# An antibody Fv against a Gfo/Idh/MocA oxidoreductase

The surface covered by the binder is made of helices, neighbouring loops and a short stretch of strand on a bacterial Gfo/Idh/MocA family oxidoreductase, possibly one domain of the full protein. All structures here, and every gain, loss or tie in binding, are computed rather than measured.

Target: MKKLRIGLVGAGRMGAFHAETIEKRLSGAELYAVADPVSGAAEKLIHTLGSSAKAYDNPLDMFKDSGVDGVVIASPARTHAENIIRAAQNGKAVFCEKPMAVTIEEADRVIQTVNEYNVPLQVGFNLL

Starting Fv: VH: EVQLQQSGPELVKPGASVKMSCKASGYIFALYETHWVKQKPGQGLEWIGYIFLLFDEIKYNEKFKGKATLTSDKSSSTAYMELSSLASEDSAVYYCARLAFYGYFDYWGQGTLVTVSA VL: NIMMTQSPSSLAVSAGEKVTMSCKSSQSVYDSDFGIDYLAWYQQKPGQSPKLLIYWASDRASGVPDRFTGSGSGTDFTLTISSVQAEDLAVYYCHQYGDPYTFGGGTKLEIK

Folding the sequences together gives this model.
């Protein structure tokens, strides 16, 4: 059976929780990639988890990876709208922690983009 | 199943030191902060500090700097706390607790009773 | 450090009664970036370690009965038990985790 291959944005405390959930607690998903702009952060999370995931510095490169089916966005709120938009433009299903965006203008752009590219978007606090 | 198993009770003399343990199971120890909390008999809870291997962090409540020393052993998934220069006010139950994402304590050890008596 | 004040320090009620208890912080624990309050409630039964009841001010932890309700935001928080059961005999602590960790002094609940 094919597991959903998940790219994770953010290797901080919140990202570490999601990475463990995806890798250890979700039977239909696997952690395929982790992206974090802090040098070495994605690699350290992947190594600590014992995962075979790929490491990226730039989330945009991860969104272009055809091996990624969906993304989990666990980065700071100010980055949510741009990450959702870019993931949607690459055909990726998105789970994003609250909030979806920090301004009404960003929220409108997010909604327009996910509708245009016909991708699922879920906003919440956790995957469980 | 997530568990935090703490070492047994300690009866010690004033001026001595004691080192207690908190063994984690059912999760990846290095991915979580392990916190320590003091509770004197019949009293409330007081935060001591934490250790977090993923980010190589150790942090102390200022009140406990010099009193408590936090260490860990990744290979055994065990956190340690050493209390030095013990006095009667150090008699308490000491808990370890795992920090959940977003900062609350979702699992607690059973506590280690330390009794300081002359 | 953020100070946490709980009231009352103790109360006694009959089984089936509604109780409320208060927790106030000296500074807001609300995080506008995430839209959550860094406030938790713990239950400590006699001879036991604390157990998480409520996180983010109002979310029940897994396995916690519906009779436990957390409410409030910013600096003022309430734990409500809608119909007290005998097994609810405990001390209840609030805990802020927005600016390293502090606990309230506790509210002791006794069943008459």
């Amino acid at each position: 059976m094919k597991k959903l291959r998940i790219g994770l944005v953010g290797a901080g405390r919140m990202g570490a929780f999601h990475a463990e959930t995806i890798e250890k607690r979700l039977s239909g998903a696997e952690l395929y990639a982790v992206a974090d702009p802090v040098s070495g952060a994605a690699e350290k999370l992947i190594h600590t988890l014992g995962s075979s995931a790929k490491a990226y510095d730039n989330p945009l490169d991860m969104f272009k990876d055809s091996g990624v089916d969906g993304v989990v966005i666990a980065s700071p709120a100010r980055t949510h709208a741009e990450n959702i938009i870019r993931a949607a433009q690459n055909g990726k299903a998105v789970f994003c922690e609250k909030p979806m965006a920090v301004t009404i203008e960003e929220a409108d752009r997010v909604i327009q983009t996910v509708n245009e590219y016909n991708v699922p978007l879920q906003v919440g606090f956790n995957l469980l | 199943e997530v568990q935090l198993q703490q070492s047994g009770p300690e009866l010690v003399k004033p001026g001595a030191s004691v080192k207690m343990s908190c063994k984690a199971s059912g999760y990846i120890f290095a991915l979580y902060e392990t916190h320590w909390v003091k509770q004197k008999p019949g009293q409330g809870l007081e935060w001591i500090g934490y250790i977090f291997l993923l980010f190589d962090e150790i942090k102390y409540n200022e009140k406990f700097k010099g009193k408590a020393t936090l260490t860990s052993d990744k290979s055994s998934s065990t956190a340690y706390m050493e209390l030095s220069s013990l006095a009667s006010e150090d008699s308490a139950v000491y808990y370890c607790a795992r920090l959940a994402f977003y900062g609350y304590f979702d699992y607690w050890g059973q506590g280690t009773l330390v009794t300081v008596s002359a | 450090n953020i100070m946490m004040t709980q009231s009352p320090s103790s109360l006694a009620v009959s089984a089936g009664e509604k109780v409320t208890m208060s927790c106030k912080s000296s500074q807001s624990v609300y995080d506008s970036d995430f839209g959550i309050d860094y406030l938790a409630w713990y239950q400590q039964k006699p001879g036991q370690s604390p157990k998480l009841l409520i996180y983010w001010a109002s979310d029940r932890a897994s396995g916690v009965p519906d009779r436990f309700t957390g409410s409030g935001s910013g600096t003022d928080f309430t734990l409500t038990i809608s119909s007290v059961q005998a097994e609810d005999l405990a001390v209840y602590y609030c805990h802020q985790y927005g600016d390293p960790y502090t606990f309230g002094g506790g509210t002791k609940l006794e069943i008459k």

Binder residues carry H: for the heavy chain or L: for the light chain, while target residues have no prefix. Numbering runs sequentially along each chain.

## The heavy-chain loops

With H:A30Y/H:F101V, the binder is predicted to bind less avidly than the starting design. The substitutions enlarge a CDR-H1 side chain and shrink one in CDR-H3. Neither design has a reliable placement on the target, so contacts cannot explain the drop. The start remains the running best.

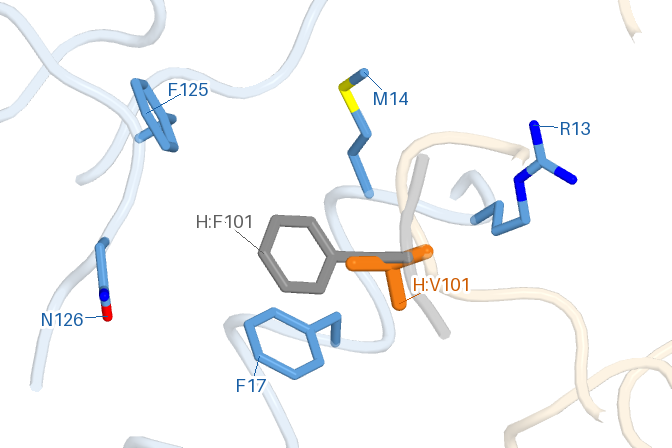
H:F101V near target R13, M14 and F17, with the old side chain gray, the new one orange and target residues blue. These views use one predicted model apiece and draw its polar contacts as dashes; the text counts only contacts that most of the models share.

The mutant H:L31V/H:F101L underperforms the running best in predicted binding. It shortens a CDR-H1 side chain and replaces the same CDR-H3 ring with leucine. Its position on the target is just as uncertain, and both substitutions are dropped.

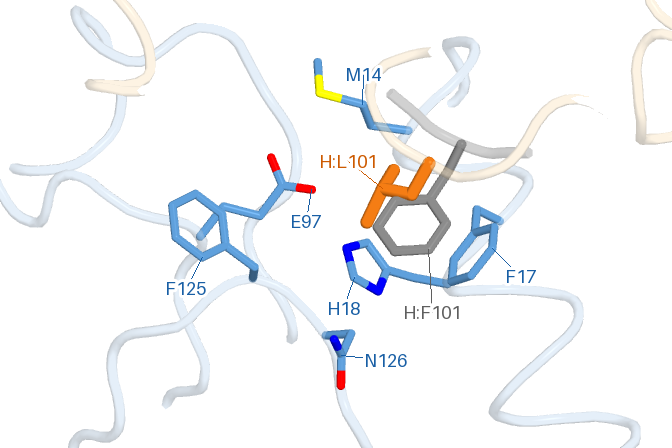
H:F101L near target M14, F17 and F125.

Introducing H:Y27H/H:F52L is expected to raise binding, and the Fv now takes up a defined position. H:L52 in CDR-H2 grazes R13, while H:H27 in CDR-H1 makes no lasting contact. Such sparse contacts do little to explain the gain. This mutant becomes the running best.

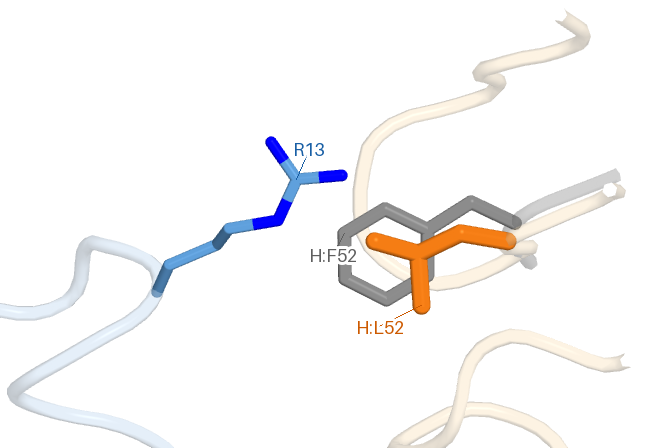
H:F52L beside target R13.

## The helix bearing F17 and E20

With H:L31V/H:F101P, the model suggests more avid binding. H:L31 lies against E20, T48 and L49, whereas the shorter valine rests on A16. In CDR-H3, proline keeps the phenylalanine's contact with F17 and adds M14. H:I28 also gains packing against E20 and K24, and a backbone hydrogen bond to E20.

Proline may stiffen the loop while presenting a compact nonpolar surface. H:L31V also appears in an earlier, weaker mutant, so its value may depend on the accompanying changes. Both substitutions are carried forward.

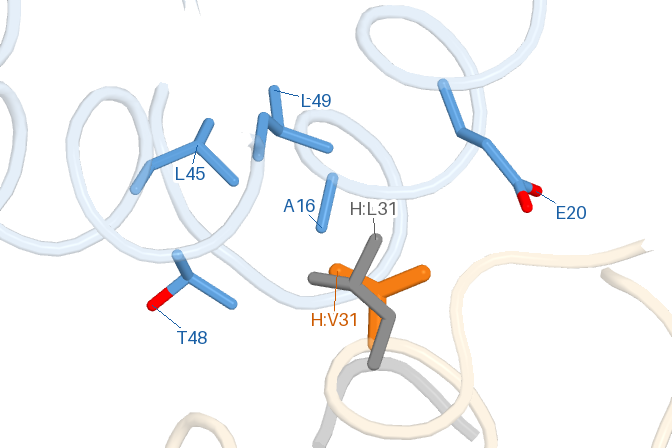
H:L31V among target A16, E20, T48 and L49.

The mutant H:I28T/L:F34Y outperforms the running best in computed binding. Threonine gives up the isoleucine's contacts with K24 and L49, but keeps the packing and backbone bond to E20 and adds a side-chain hydrogen bond to it. A hydroxyl is a natural partner for this carboxylate. In CDR-L1, tyrosine retains the contact with F125 and also reaches K98. Either substitution could account for the gain, and both are kept.

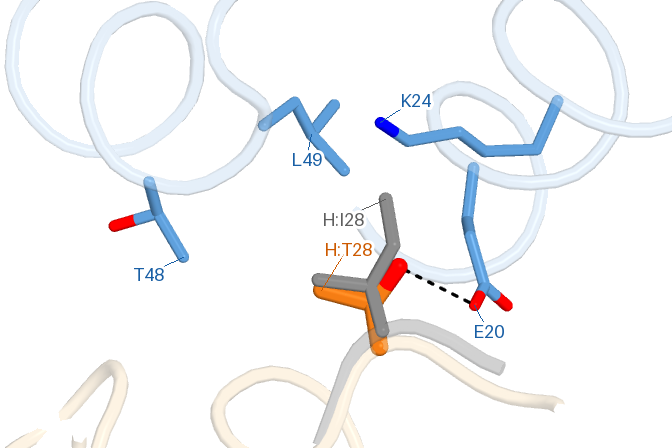
H:I28T near target E20, K24 and L49.

## CDR-H2 and the surroundings of R13

Introducing H:H27Y/H:F55T is predicted to lower binding sharply. Position 27 only brushes E20 with either side chain. The H:F55 ring covers G12 and R13, whereas threonine makes only a glancing contact with K44. H:L99 gains contact with R13, but that arginine loses its hydrogen bond from H:Y50 and its salt bridge with H:E57. H:V31 also leaves F17.

Glycine exposes backbone that a flat ring can lie against, so the phenylalanine may help seat the whole loop around R13. The mutant is set aside.

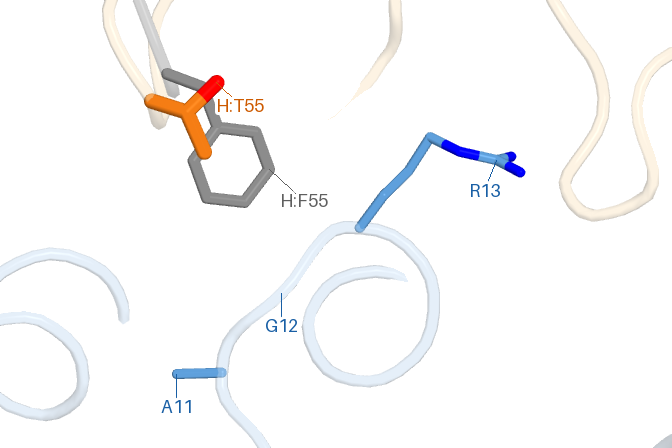
H:F55T beside target A11, G12 and R13.

With H:L54F/H:F55W, the binder is expected to bind far less avidly. In the running best, H:L54 fits against L45 and T48 and makes a backbone hydrogen bond to K44, next to H:F55 on G12 and R13. With both enlarged, the Fv no longer docks reliably. Crowding is a plausible cause, though neither substitution can be singled out. Neither is kept.

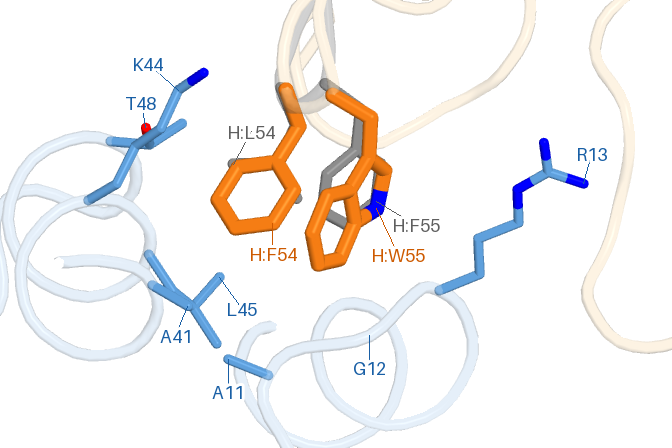
H:L54F/H:F55W near target G12, R13, K44, L45 and T48.

The single mutant H:H27Y roughly matches the running best in predicted binding. Both rings merely skim E20, and histidine stays. This points to H:F55T as the main cause of the large loss when the two are combined. It also hints that H:F52L matters more than H:Y27H in the first gain, although the background has since changed.

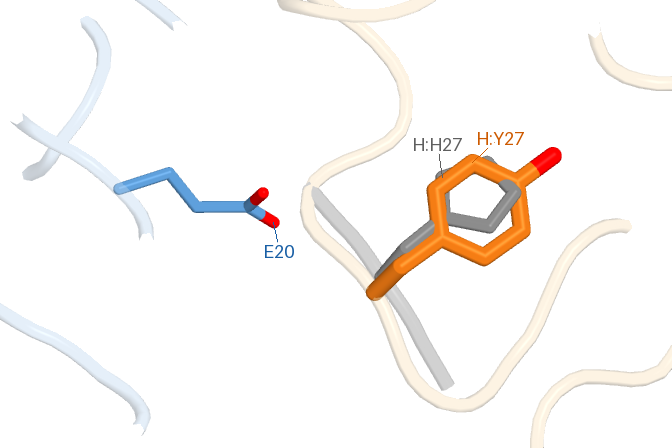
H:H27Y beside target E20.

Introducing H:Y50K/H:L52F lowers computed binding. H:Y50 hydrogen-bonds to R13 and H:L52 packs against it, but neither replacement holds on to the target. H:F55 loses R13 too, H:V31 shifts from A16 and F17 to E20 and L49, and H:L54 picks up packing with K44. Lysine removes a hydrogen-bond acceptor and brings positive charge near an arginine, which may be the larger problem. The running best stands.

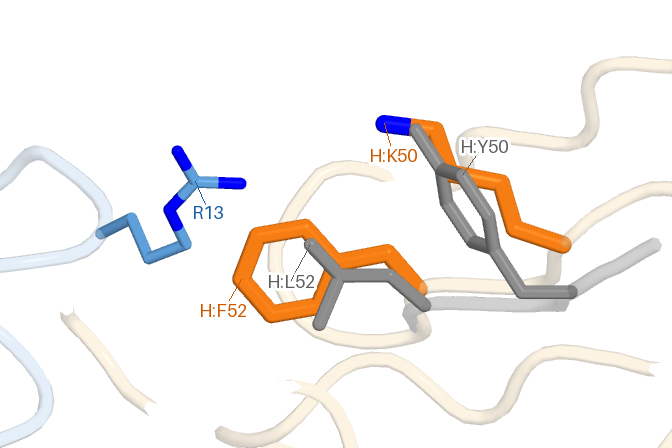
H:Y50K/H:L52F beside target R13.

## Around M14, F17 and their polar neighbours

With H:Y32N, the model predicts less avid binding. The CDR-H1 tyrosine lies against F17 and E20 and hydrogen-bonds to E20. Asparagine preserves a hydrogen bond but none of the packing, and H:V31 again slides from A16 and F17 to E20 and L49. The ring's surface therefore seems to matter beyond the polar bond, and tyrosine stays.

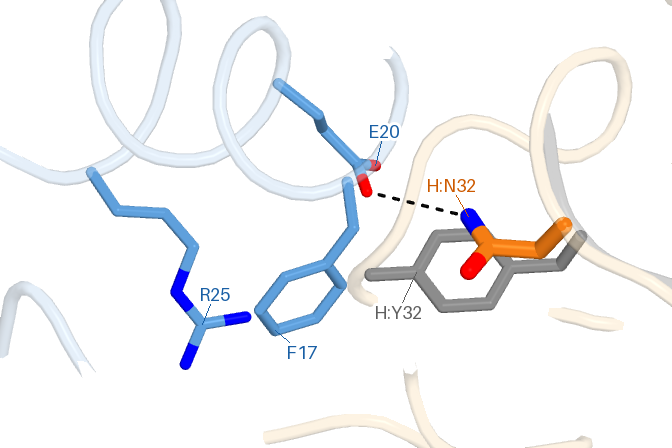
H:Y32N near target F17, E20 and R25.

The mutant H:E33Y/H:Y102L falls far below the running best in predicted binding. H:E33 in CDR-H1 forms a salt bridge with R13, while H:Y102 in CDR-H3 nestles against M14 and F125 and hydrogen-bonds to E97. The mutant removes both the charge and that hydroxyl-bearing ring, and has no dependable binding position. Either loss could be responsible, and both original residues remain.

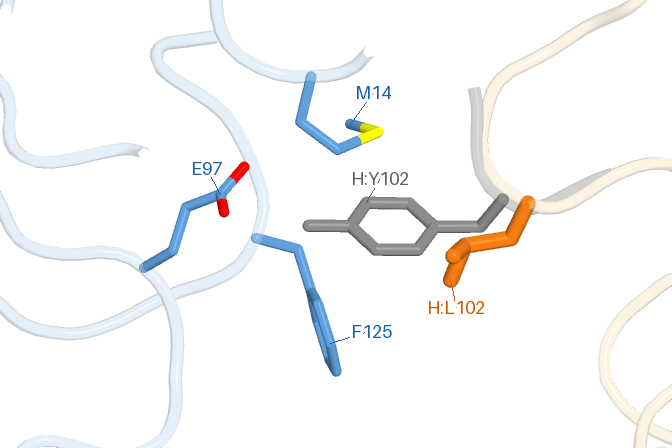
H:Y102L near target M14, E97 and F125, with the mutant overlaid on the earlier design's position.

Introducing H:T28F/H:Y102N is expected to lower binding greatly, and the docking again becomes uncertain. Phenylalanine cannot supply the threonine's side-chain bond to E20, and asparagine is probably too short to span M14, F125 and E97 as tyrosine does. Both mutants lacking H:Y102 fare poorly in the model, which suggests an anchoring role, but each carries a second substitution. This one is also dropped.

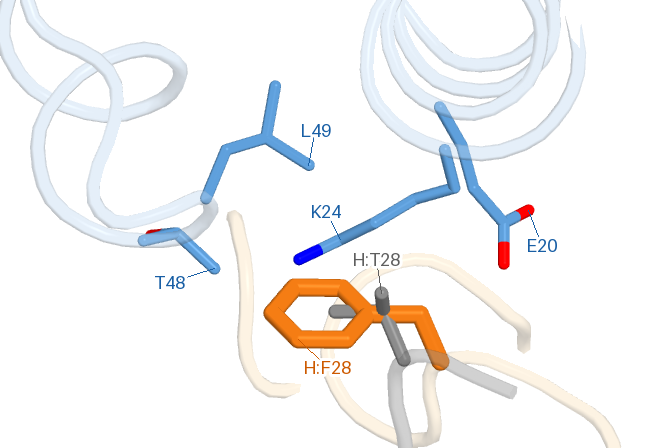
H:T28F near target E20, K24, T48 and L49.

With H:A100L, the binder is predicted to bind more avidly. The CDR-H3 alanine has no persistent target contact, whereas leucine reaches F17. H:Y102 now touches F17 as well, H:P101 gains R13 and H:T28 gains L49, while H:V31 loses F17 and L:Y34 loses F125. Fuller nonpolar coverage of the F17 ring is a likely source of the gain. This becomes the running best.

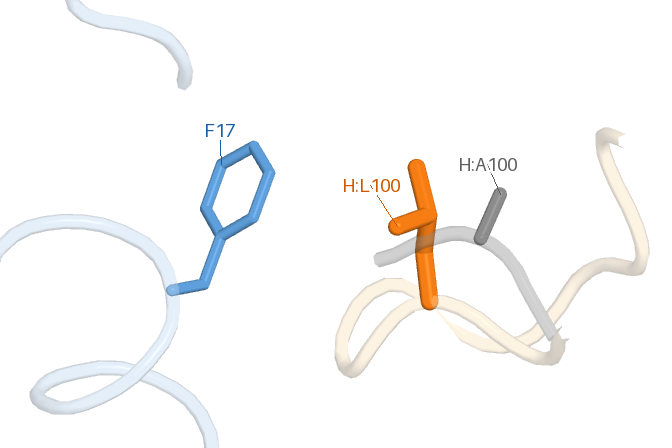
H:A100L beside target F17.

The mutant H:L52Y is about level with the running best in computed binding. Tyrosine lies against R13 just as leucine does, so this CDR-H2 position can accommodate a ring. That casts more suspicion on the lysine in H:Y50K/H:L52F, without isolating it. Leucine is retained.

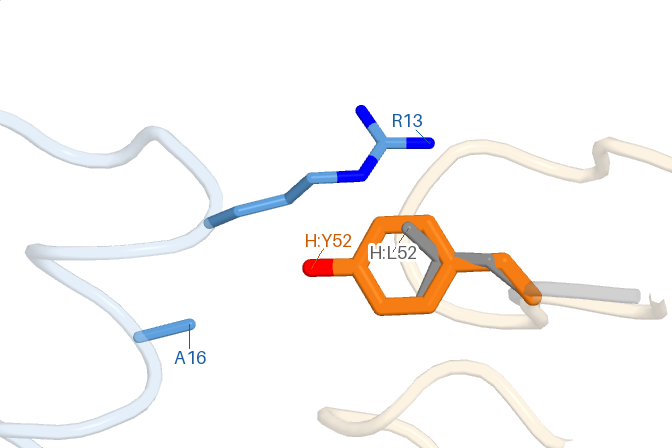
H:L52Y near target R13 and A16.

Introducing H:F55T/L:I36E is predicted to lower binding steeply, leaving no well-defined complex. The threonine again removes the ring that covers G12 and R13. L:I36 in CDR-L1 has no regular target contact to lose, and the effect of a charge there is unresolved. The result agrees with the earlier H:F55T mutant, and neither substitution is kept.

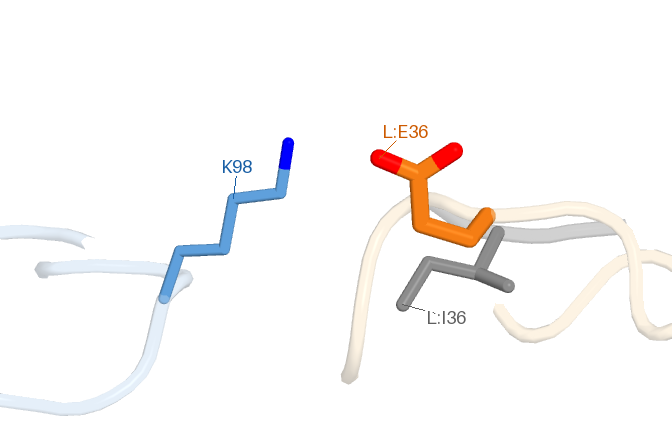
L:I36E near target K98, with the mutant overlaid on the earlier design's position.

## The whole interface

The best design overall carries H:Y27H/H:I28T/H:L31V/H:F52L/H:A100L/H:F101P/L:F34Y. Its predicted binding is far better than that of the start, with moderate confidence in the modelled interface.

Final Fv: VH: EVQLQQSGPELVKPGASVKMSCKASGHTFAVYETHWVKQKPGQGLEWIGYILLLFDEIKYNEKFKGKATLTSDKSSSTAYMELSSLASEDSAVYYCARLLPYGYFDYWGQGTLVTVSA VL: NIMMTQSPSSLAVSAGEKVTMSCKSSQSVYDSDYGIDYLAWYQQKPGQSPKLLIYWASDRASGVPDRFTGSGSGTDFTLTISSVQAEDLAVYYCHQYGDPYTFGGGTKLEIK

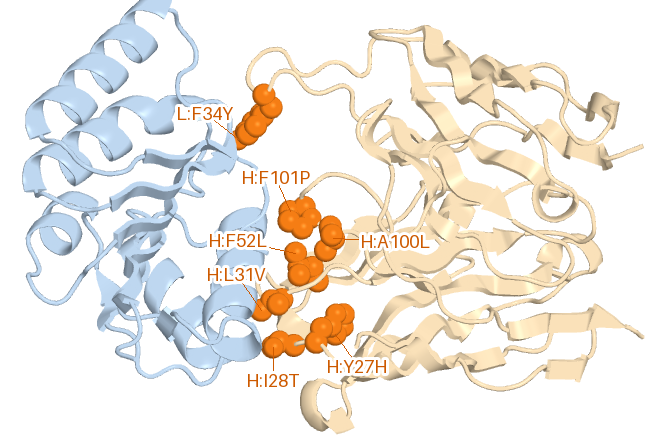
The final complex, with the target pale blue, the binder pale orange and side chains that differ from the start as orange spheres.

The predictions favor surrounding R13 with acids at H:33 and H:57, a tyrosine hydroxyl at H:50, leucine or tyrosine at H:52, and phenylalanine at H:55, which also covers G12. Alongside, H:L54 fits against K44, L45 and T48, and H:D56 pairs with K44.

On the patch formed by M14 and F17, they favor nonpolar contact from H:L100 and H:P101, with H:Y102 extending to F125 and hydrogen-bonding to E97. E20 is best served by hydroxyls from H:T28 and H:Y32, with the tyrosine ring also covering F17 and a compact H:V31 against A16. The light chain adds aromatic contacts, L:Y34 with A77 and P99 and L:W56 with F125.

The predictions argue most directly against small polar replacements for the rings at H:32 and H:55. On the evidence of paired substitutions only, they also discourage replacing H:Y102, enlarging H:54 and H:55 together, removing the acid at H:33 or the hydroxyl at H:28, and placing positive charge beside R13.